# Substitutions in an antibody Fv against a Chitinophagaceae DNA-binding protein

An arginine on a strand of the target, just past a short asparagine–glycine loop, is the most distinctive residue of this site: both chains of the starting antibody Fv gather around it. The target is a DNA-binding protein from Chitinophagaceae, or possibly one domain of it.

Target sequence: MAEVLNSGQSRTAENGLSSVEEPLLSRQQMAAELNISLVTLTDWMKKGLPYLRMNGRVYFRRSEVIASMRHNVLK

Starting design: VH: QVQLQESGPGLVKPSETLSLTCAVSGYSSISGLYLGWIRQPPGKGLEWIGSIQSGVSTNYNPSLKSRVTISVDTSKNQFSLKLSSVTAADTAVYYCAGIGPFLNAFDNWGQGTLVTVSS VL: QSVLTQPPSVSAAPGQKVTISCSGSSSNIGSNDVSWYQQLPGTAPKLLIYDDSERESGIPDRFSGSKSGTSATLGITGLQTGDEADYYCGTQDDSNVWVFGGGTKLEIK

Predicted structure:
Amino acid sequence: MAEVLNSGQSRTAENGLSSVEEPLLSRQQMAAELNISLVTLTDWMKKGLPYLRMNGRVYFRRSEVIASMRHNVLK
Amino acid sequence: QVQLQESGPGLVKPSETLSLTCAVSGYSSISGLYLGWIRQPPGKGLEWIGSIQSGVSTNYNPSLKSRVTISVDTSKNQFSLKLSSVTAADTAVYYCAGIGPFLNAFDNWGQGTLVTVSS
Amino acid sequence: QSVLTQPPSVSAAPGQKVTISCSGSSSNIGSNDVSWYQQLPGTAPKLLIYDDSERESGIPDRFSGSKSGTSATLGITGLQTGDEADYYCGTQDDSNVWVFGGGTKLEIK
């Protein structure tokens, strides 16, 4: 049984995000950081992985991706 | 299941304005989608005219910028092209195309519509 | 006068393989992902490859893409007569302008 690490474990993880411009990652960069294929990344996006769209390009904020994975948002 | 369909006059006189509309289906809303116009003169290659992402940006090919307006009507799930002061060089097949929400490439294209500029 | 340079044509026999090159610059192919499009005679372009090397859904694995520096390559193996088409590379440059290659006509003999 997986441990319930994503319930109640972090309350102040946002302090770095609110005070510093976080670099945006491309699809290729995000997949590399997660050690997954681009196909898997697309599947996760379809299941709710957070991303941004700017000028027709997909970008990610690392902190938002990690937060979504801890809260088991992916379906 | 996403579909794009161009409509508009197939014949335009020189110096007038070319006006086309693209109907987009398969999404509940086209707000935020990246939607573009690409043309192809007979026997020639593809030329990007411009794109719009409603609420975010509009970008135009620098060579056409002074004559192009692209707009979106999210209530009708449509976007449009106006190209002013046309000449014979603007005769082409005009495609509307879109980049889906997960990619960075034009994965959906309309069937294209020929617009002839002739006196 | 295409920003991206492709050979005007290539040809090969059924069952063989071809490569189609696409040459650009550091401000387009060199820093932005490349996509490839197939245009069958009388039809609209269709996406084959995106993210330099990823196949679109439904595209057989005989189609492949790669990028090195400021050049991209489309590879097609096991050529079939239905592959006879025009092929275009495309990318969005650093100024958010889409640019396409001039197209390559593939003839199957």
């Amino acid at each position: 049984m997986a441990e319930v690490l994503n319930s109640g474990q972090s309350r102040t993880a946002e302090n770095g995000l609110s005070s510093v411009e976080e670099p945006l990652l491309s699809r290729q960069q995000m997949a590399a950081e997660l050690n997954i294929s681009l196909v898997t990344l697309t599947d996760w996006m379809k299941k709710g992985l957070p991303y941004l769209r700017m000028n027709g390009r997909v970008y990610f904020r690392r902190s938002e991706v990690i937060a979504s994975m801890r809260h088991n948002v992916l379906k | 299941q996403v579909q794009l369909q161009e409509s508009g006059p197939g014949l335009v006189k020189p110096s007038e304005t070319l006006s086309l509309t693209c109907a987009v289906s398969g999404y509940s809303s086209i707000s935020g989608l990246y939607l573009g116009w690409i043309r192809q003169p007979p026997g020639k290659g593809l030329e990007w005219i411009g794109s719009i992402q409603s609420g975010v940006s509009t970008n135009y090919n620098p060579s056409l910028k002074s004559r192009v307006t692209i707009s979106v009507d999210t209530s009708k799930n449509q976007f449009s092209l106006k190209l002013s002061s046309v000449t014979a060089a603007d005769t082409a097949v005009y495609y509307c195309a879109g980049i889906g929400p997960f990619l960075n490439a034009f994965d959906n294209w309309g069937q294209g519509t020929l617009v002839t500029v002739s006196s | 006068q295409s920003v991206l340079t492709q050979p005007p044509s290539v040809s090969a026999a059924p069952g063989q393989k071809v490569t189609i090159s696409c040459s650009g610059s550091s401000s387009n192919i060199g820093s932005n992902d490349v996509s490839w499009y197939q245009q069958l005679p009388g039809t609209a372009p269709k996406l084959l490859i995106y993210d330099d090397s990823e196949r679109e859904s439904g595209i057989p694995d005989r189609f492949s893409g790669s990028k090195s520096g400021t050049s991209a390559t489309l590879g097609i193996t096991g050529l079939q007569t239905g592959d006879e088409a025009d092929y275009y590379c495309g990318t969005q440059d650093d100024s958010n302008v889409w640019v396409f290659g001039g197209g390559t006509k593939l003839e199957i003999k």

All structures and binding outcomes described here are computed, not measured. Numbering runs sequentially along each chain and follows no antibody scheme. Binder residues are marked heavy-chain or light-chain. Each variant is built from, and compared with, the current lead, which is initially the starting design.

## 1. Light-chain D93→W

The light-chain D93→W variant is predicted to engage the target about as strongly as the current lead. The backbone of this CDR-L3 aspartate hydrogen-bonds to target R57, whereas tryptophan finds no lasting contact and the pose shifts. That bond appears dispensable, and the lead is unchanged.

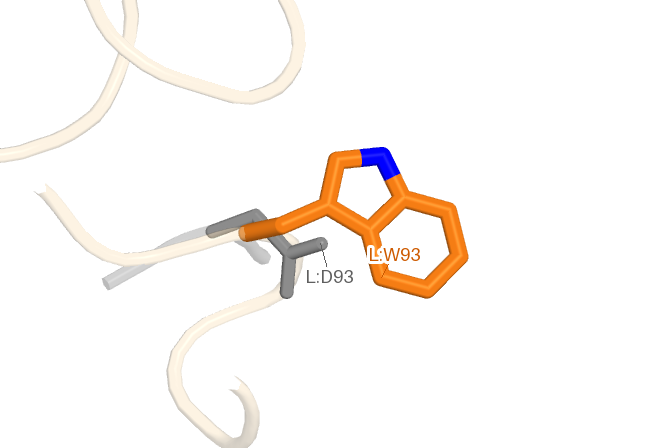
Light-chain D93→W, with the old side chain gray and the new one orange; target residues, blue in other close-ups, are too distant to appear. Dashes in these pictures mark polar contacts in a single prediction; the text counts only contacts that most of the models share.

## 2. Heavy-chain Q53→E

Heavy-chain Q53→E strengthens predicted binding. In CDR-H2, glutamine hydrogen-bonds to the backbone of target N55 and G56. Glutamate keeps those bonds and adds a salt bridge with target R53, so the gain probably comes from supplying a complementary charge with little change in shape. This variant becomes the current lead.

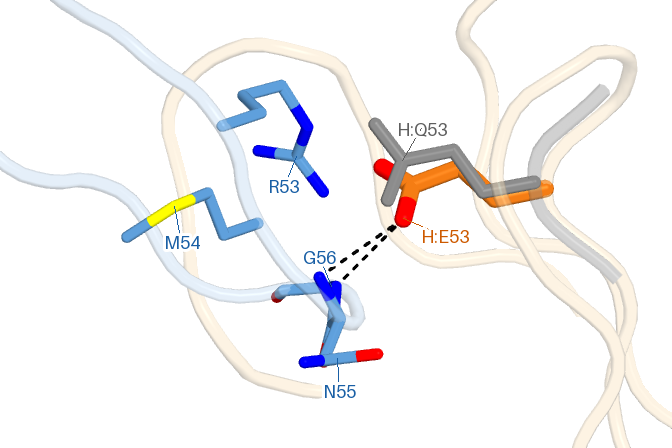
Heavy-chain Q53→E beside target R53, M54, N55 and G56.

## 3. Heavy-chain Y34→M + N104→F

Heavy-chain Y34→M + N104→F is predicted to be a far worse binder. In the lead, the CDR-H1 tyrosine rests on target N55 and G56, while the CDR-H3 asparagine lies against target R57 and hydrogen-bonds to the V58 backbone. The variant cannot be placed reliably. Lost aromatic packing or crowding by phenylalanine could be responsible, and neither substitution is kept.

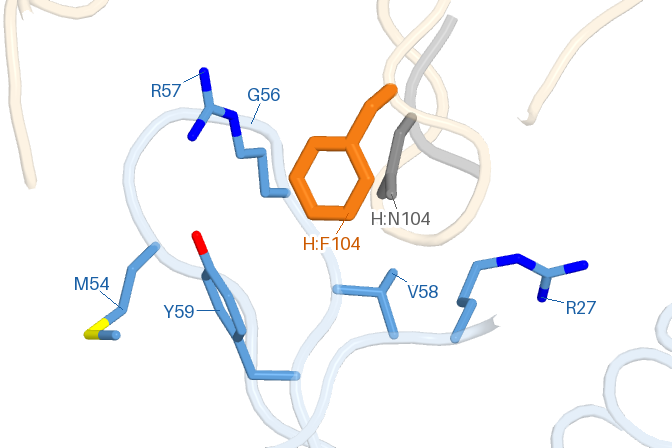
Heavy-chain N104→F, overlaid on the earlier pose, near target R27, M54 and G56 through Y59.

## 4. Light-chain E54→M

The computed outcome of light-chain E54→M is no real change in binding. Both side chains at this CDR-L2 position lean on target L38, so greater hydrophobicity seems to add little. Elsewhere, heavy-chain N104 loses its packing against target R57. The lead retains glutamate.

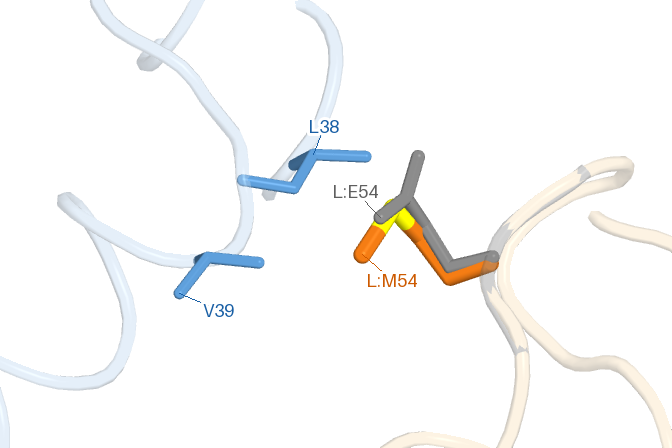
Light-chain E54→M beside target L38 and V39.

## 5. Light-chain N96→D

Light-chain N96→D does essentially nothing to predicted binding. The new CDR-L3 aspartate still sits against target N55, and gains a hydrogen bond to it and a salt bridge with target R57. The added contacts do not explain the flat result, and the substitution is not adopted.

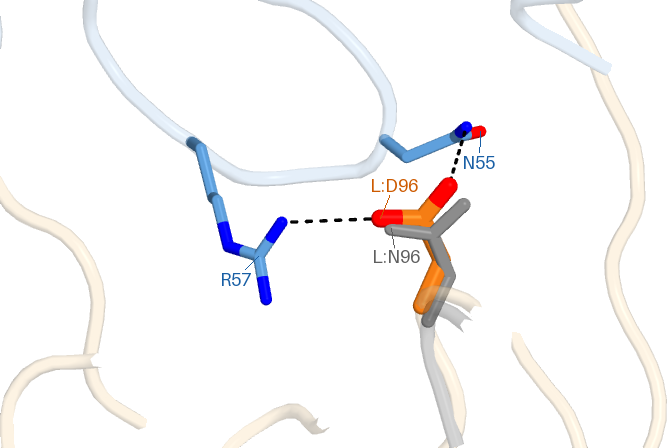
Light-chain N96→D with target N55 and R57.

## 6. Heavy-chain F102→S

With heavy-chain F102→S introduced, predicted affinity falls sharply. This CDR-H3 phenylalanine lays its ring against target M45, K46 and Y51, and its backbone hydrogen-bonds to target R27. Serine yields no dependable pose, probably because it is too small and polar to cover that patch. The lead stands.

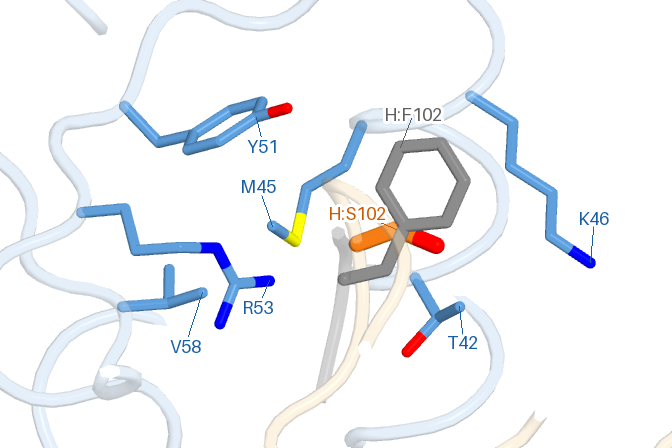
Heavy-chain F102→S among target T42, M45, K46, Y51, R53 and V58.

## 7. Heavy-chain I99→N + light-chain N32→S

The heavy-chain I99→N + light-chain N32→S variant is predicted to engage the target far less strongly than the current lead. The CDR-H3 isoleucine only grazes target R53 and G56, while the CDR-L1 asparagine hydrogen-bonds to target R57. No convincing complex emerges, and the pair is dropped. Isoleucine may support its loop, or serine may be too short to reach the arginine; the effects cannot be separated.

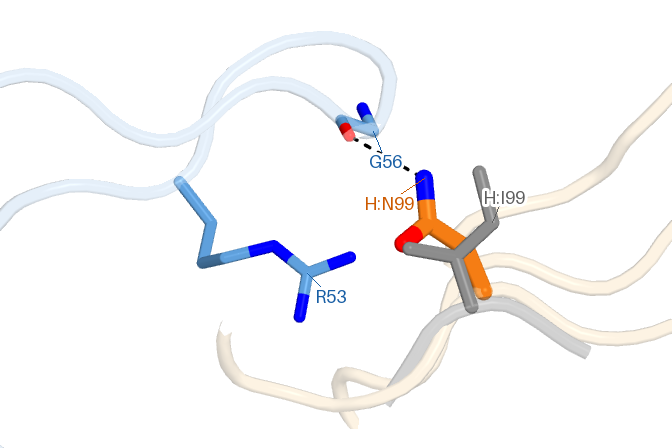
Heavy-chain I99→N near target R53 and G56.

## 8. Heavy-chain N104→T

Heavy-chain N104→T weakens modelled binding. Threonine touches target V58 but gives up asparagine's bond to that residue's backbone and its packing on target R57. Backbone bonds from heavy-chain F102 to target R27 and from light-chain Q92 to target R57 also disappear, as does light-chain D51's contact with target L38. Branching close to the backbone may disturb the wider fit. Asparagine stays.

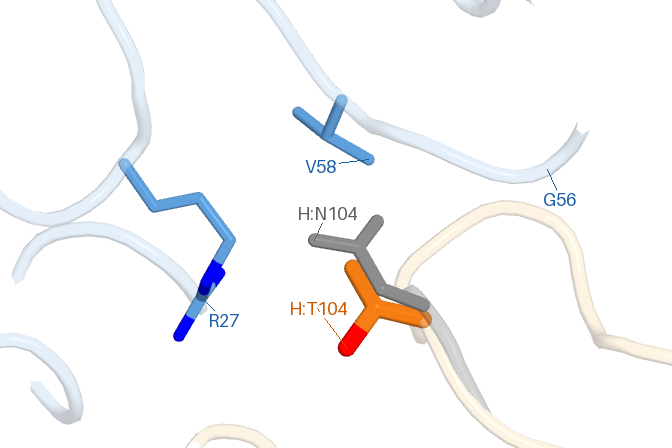
Heavy-chain N104→T with target R27, G56 and V58.

## 9. Heavy-chain E53→S + N104→V

Heavy-chain E53→S + N104→V is expected to be a worse binder. Serine merely brushes target N55, losing glutamate's salt bridge and its bonds to the target loop. Valine, branched like threonine, packs only against target V58, and the same backbone bonds to target R27 and R57 vanish. Heavy-chain S57 also releases target N55. Either substitution could contribute, and neither is retained.

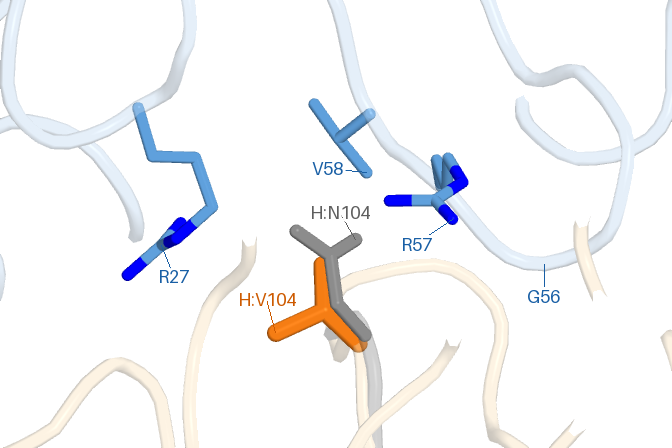
Heavy-chain N104→V with target R27, G56, R57 and V58.

## 10. Heavy-chain I99→T + P101→L

The predicted outcome of heavy-chain I99→T + P101→L is a large loss of binding. In the lead, the isoleucine makes only glancing contact and the proline's backbone hydrogen-bonds to target R53. The variant has no trustworthy pose and is discarded. Together, these residues may matter mainly by shaping CDR-H3.

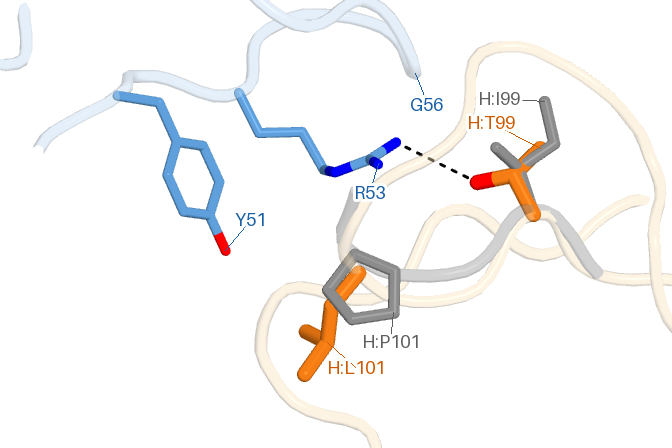
Heavy-chain I99→T + P101→L near target Y51, R53 and G56.

## 11. Heavy-chain P101→Y

Relative to the current lead, heavy-chain P101→Y reduces predicted binding. The backbone bond to target R53 survives, but heavy-chain N104 no longer lies against target R57. Proline's rigidity plausibly helps position the rest of the loop, and the lead keeps it.

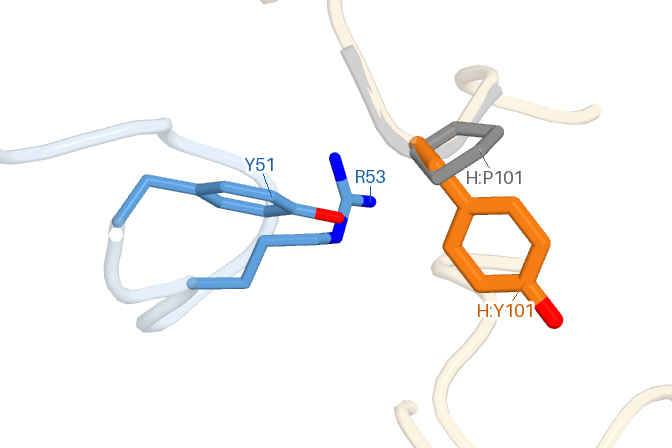
Heavy-chain P101→Y beside target Y51 and R53.

## 12. Heavy-chain I99→L + N104→D

With heavy-chain I99→L + N104→D introduced, computed affinity falls. Leucine settles against target G56, and aspartate preserves asparagine's contacts while adding packing on target V58. However, the salt bridge between heavy-chain E53 and target R53 gives way to simple packing, which may outweigh those gains. The pair is not carried forward.

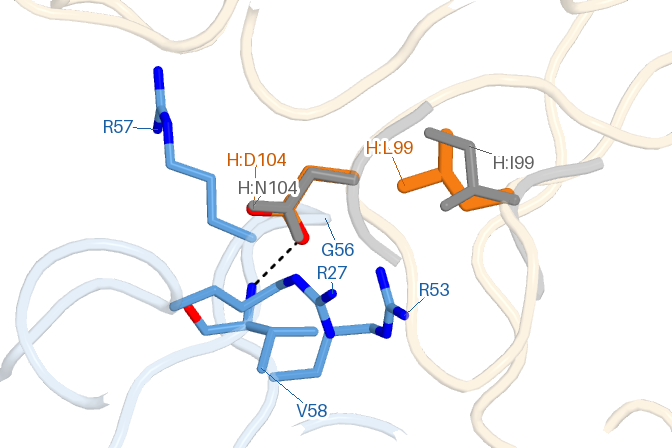
Heavy-chain I99→L + N104→D with target R27, R53, G56, R57 and V58.

## 13. Heavy-chain F102→Y + light-chain D93→N

The heavy-chain F102→Y + light-chain D93→N variant is predicted to engage the target more strongly than the current lead. Tyrosine keeps phenylalanine's contacts and also reaches target T42, while asparagine maintains the backbone bond to target R57. Broader aromatic packing is a plausible cause, although neither substitution is isolated. Both enter the new lead.

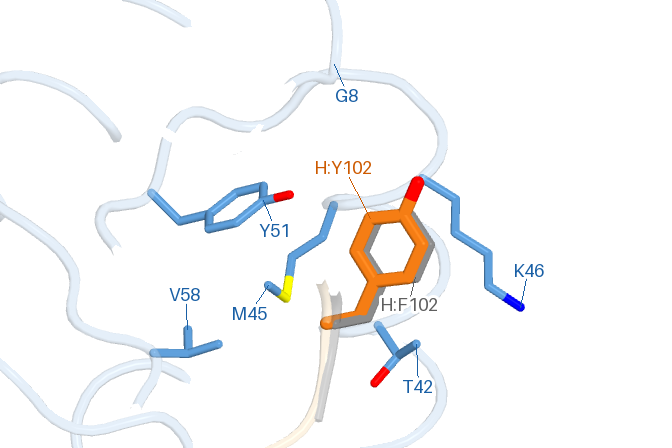
Heavy-chain F102→Y among target T42, M45, K46 and Y51.

## 14. Heavy-chain Y34→W

Heavy-chain Y34→W weakens predicted binding. Tryptophan still covers target N55 and G56, and hydrogen bonds form from heavy-chain N59 to target N55 and from light-chain Q92 to target R57. Yet heavy-chain E53 loses both its salt bridge and its bonds to the target loop, suggesting that the larger ring displaces it. Tyrosine remains.

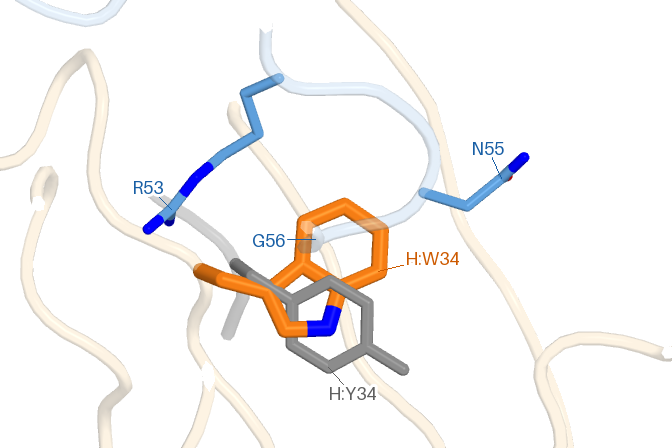
Heavy-chain Y34→W beside target R53, N55 and G56.

## 15. Heavy-chain N104→D

Heavy-chain N104→D is predicted to be a roughly neutral change. Aspartate here only skims target R27, G56, R57 and V58, lacking asparagine's bond to the V58 backbone, and heavy-chain L103 loses its backbone bond to target R53. These losses do not account for the outcome, but an unbranched side chain of similar size seems tolerated. That points toward heavy-chain I99→L as the liability in variant 12, though the lead then was different. The substitution is not kept.

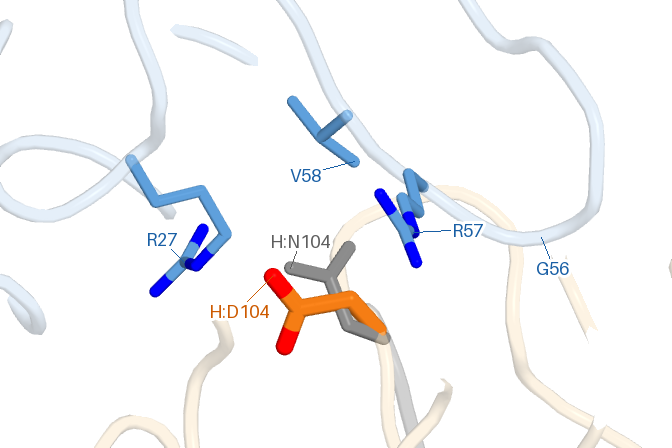
Heavy-chain N104→D near target R27, G56, R57 and V58.

## 16. Heavy-chain Y102→F + light-chain N96→Y

The modelled outcome of heavy-chain Y102→F + light-chain N96→Y is a loss of binding. Phenylalanine gives up the contact with target T42. The new CDR-L3 tyrosine stays against target N55 but trades a hydrogen bond to target R57 for packing, while light-chain Q92 gains a bond to that arginine. Either substitution may be costly, and the lead is unchanged.

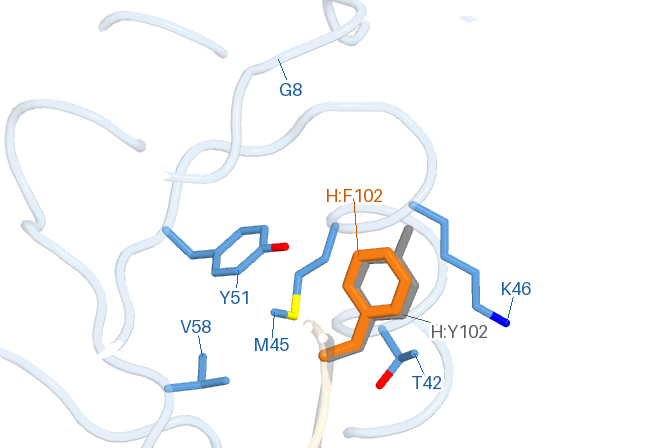
Heavy-chain Y102→F with target T42, M45, K46 and Y51.

## 17. Light-chain Q92→N

Relative to the current lead, light-chain Q92→N improves predicted binding. At this CDR-L3 position, both residues hydrogen-bond to the backbone of target N55, lie against target R57 and bond to it through their own backbone. The unchanged contacts leave the gain unexplained, though the shorter amide may lose less freedom on binding. The variant becomes the lead.

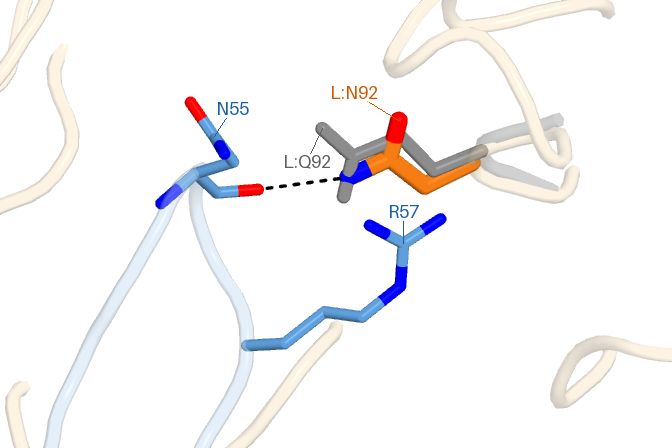
Light-chain Q92→N beside target N55 and R57.

## The final design and what the target favors

The best design overall is variant 17, carrying heavy-chain Q53→E + F102→Y and light-chain Q92→N + D93→N. Its predicted binding is far better than that of the starting design, and its interface is modelled with moderate confidence.

Final design: VH: QVQLQESGPGLVKPSETLSLTCAVSGYSSISGLYLGWIRQPPGKGLEWIGSIESGVSTNYNPSLKSRVTISVDTSKNQFSLKLSSVTAADTAVYYCAGIGPYLNAFDNWGQGTLVTVSS VL: QSVLTQPPSVSAAPGQKVTISCSGSSSNIGSNDVSWYQQLPGTAPKLLIYDDSERESGIPDRFSGSKSGTSATLGITGLQTGDEADYYCGTNNDSNVWVFGGGTKLEIK

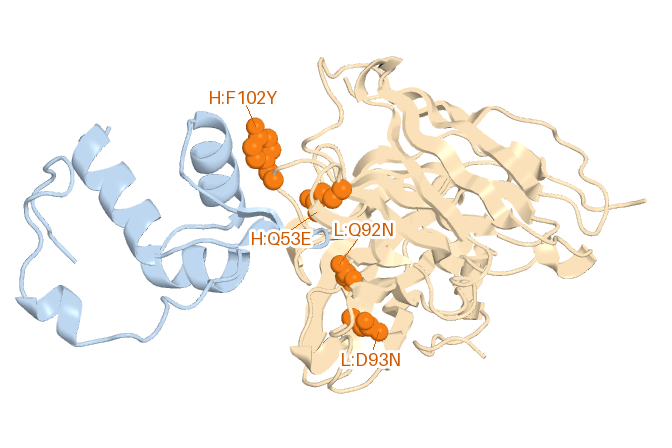
The final complex, with the target pale blue, the binder pale orange and side chains that differ from the start as orange spheres.

The predictions favor an aromatic ring at heavy-chain 102 over target M45, K46 and Y51, with tyrosine in the best design. They also favor glutamate at heavy-chain 53, pairing with target R53 while holding the N55–G56 backbone, and tyrosine at heavy-chain 34 against the same loop. Around target R57, the best design uses compact amides: asparagine outperforms glutamine at light-chain 92, while aspartate is tolerated without benefit at light-chain 96 and heavy-chain 104. Heavy-chain P101 is worth preserving, as probably is heavy-chain I99, although the evidence there comes only from paired substitutions.

The predictions disfavor a small polar residue at heavy-chain 102, tryptophan at heavy-chain 34, and β-branched or possibly bulky residues at heavy-chain 104. New contacts appear to be a poor trade when they cost the salt bridge to target R53.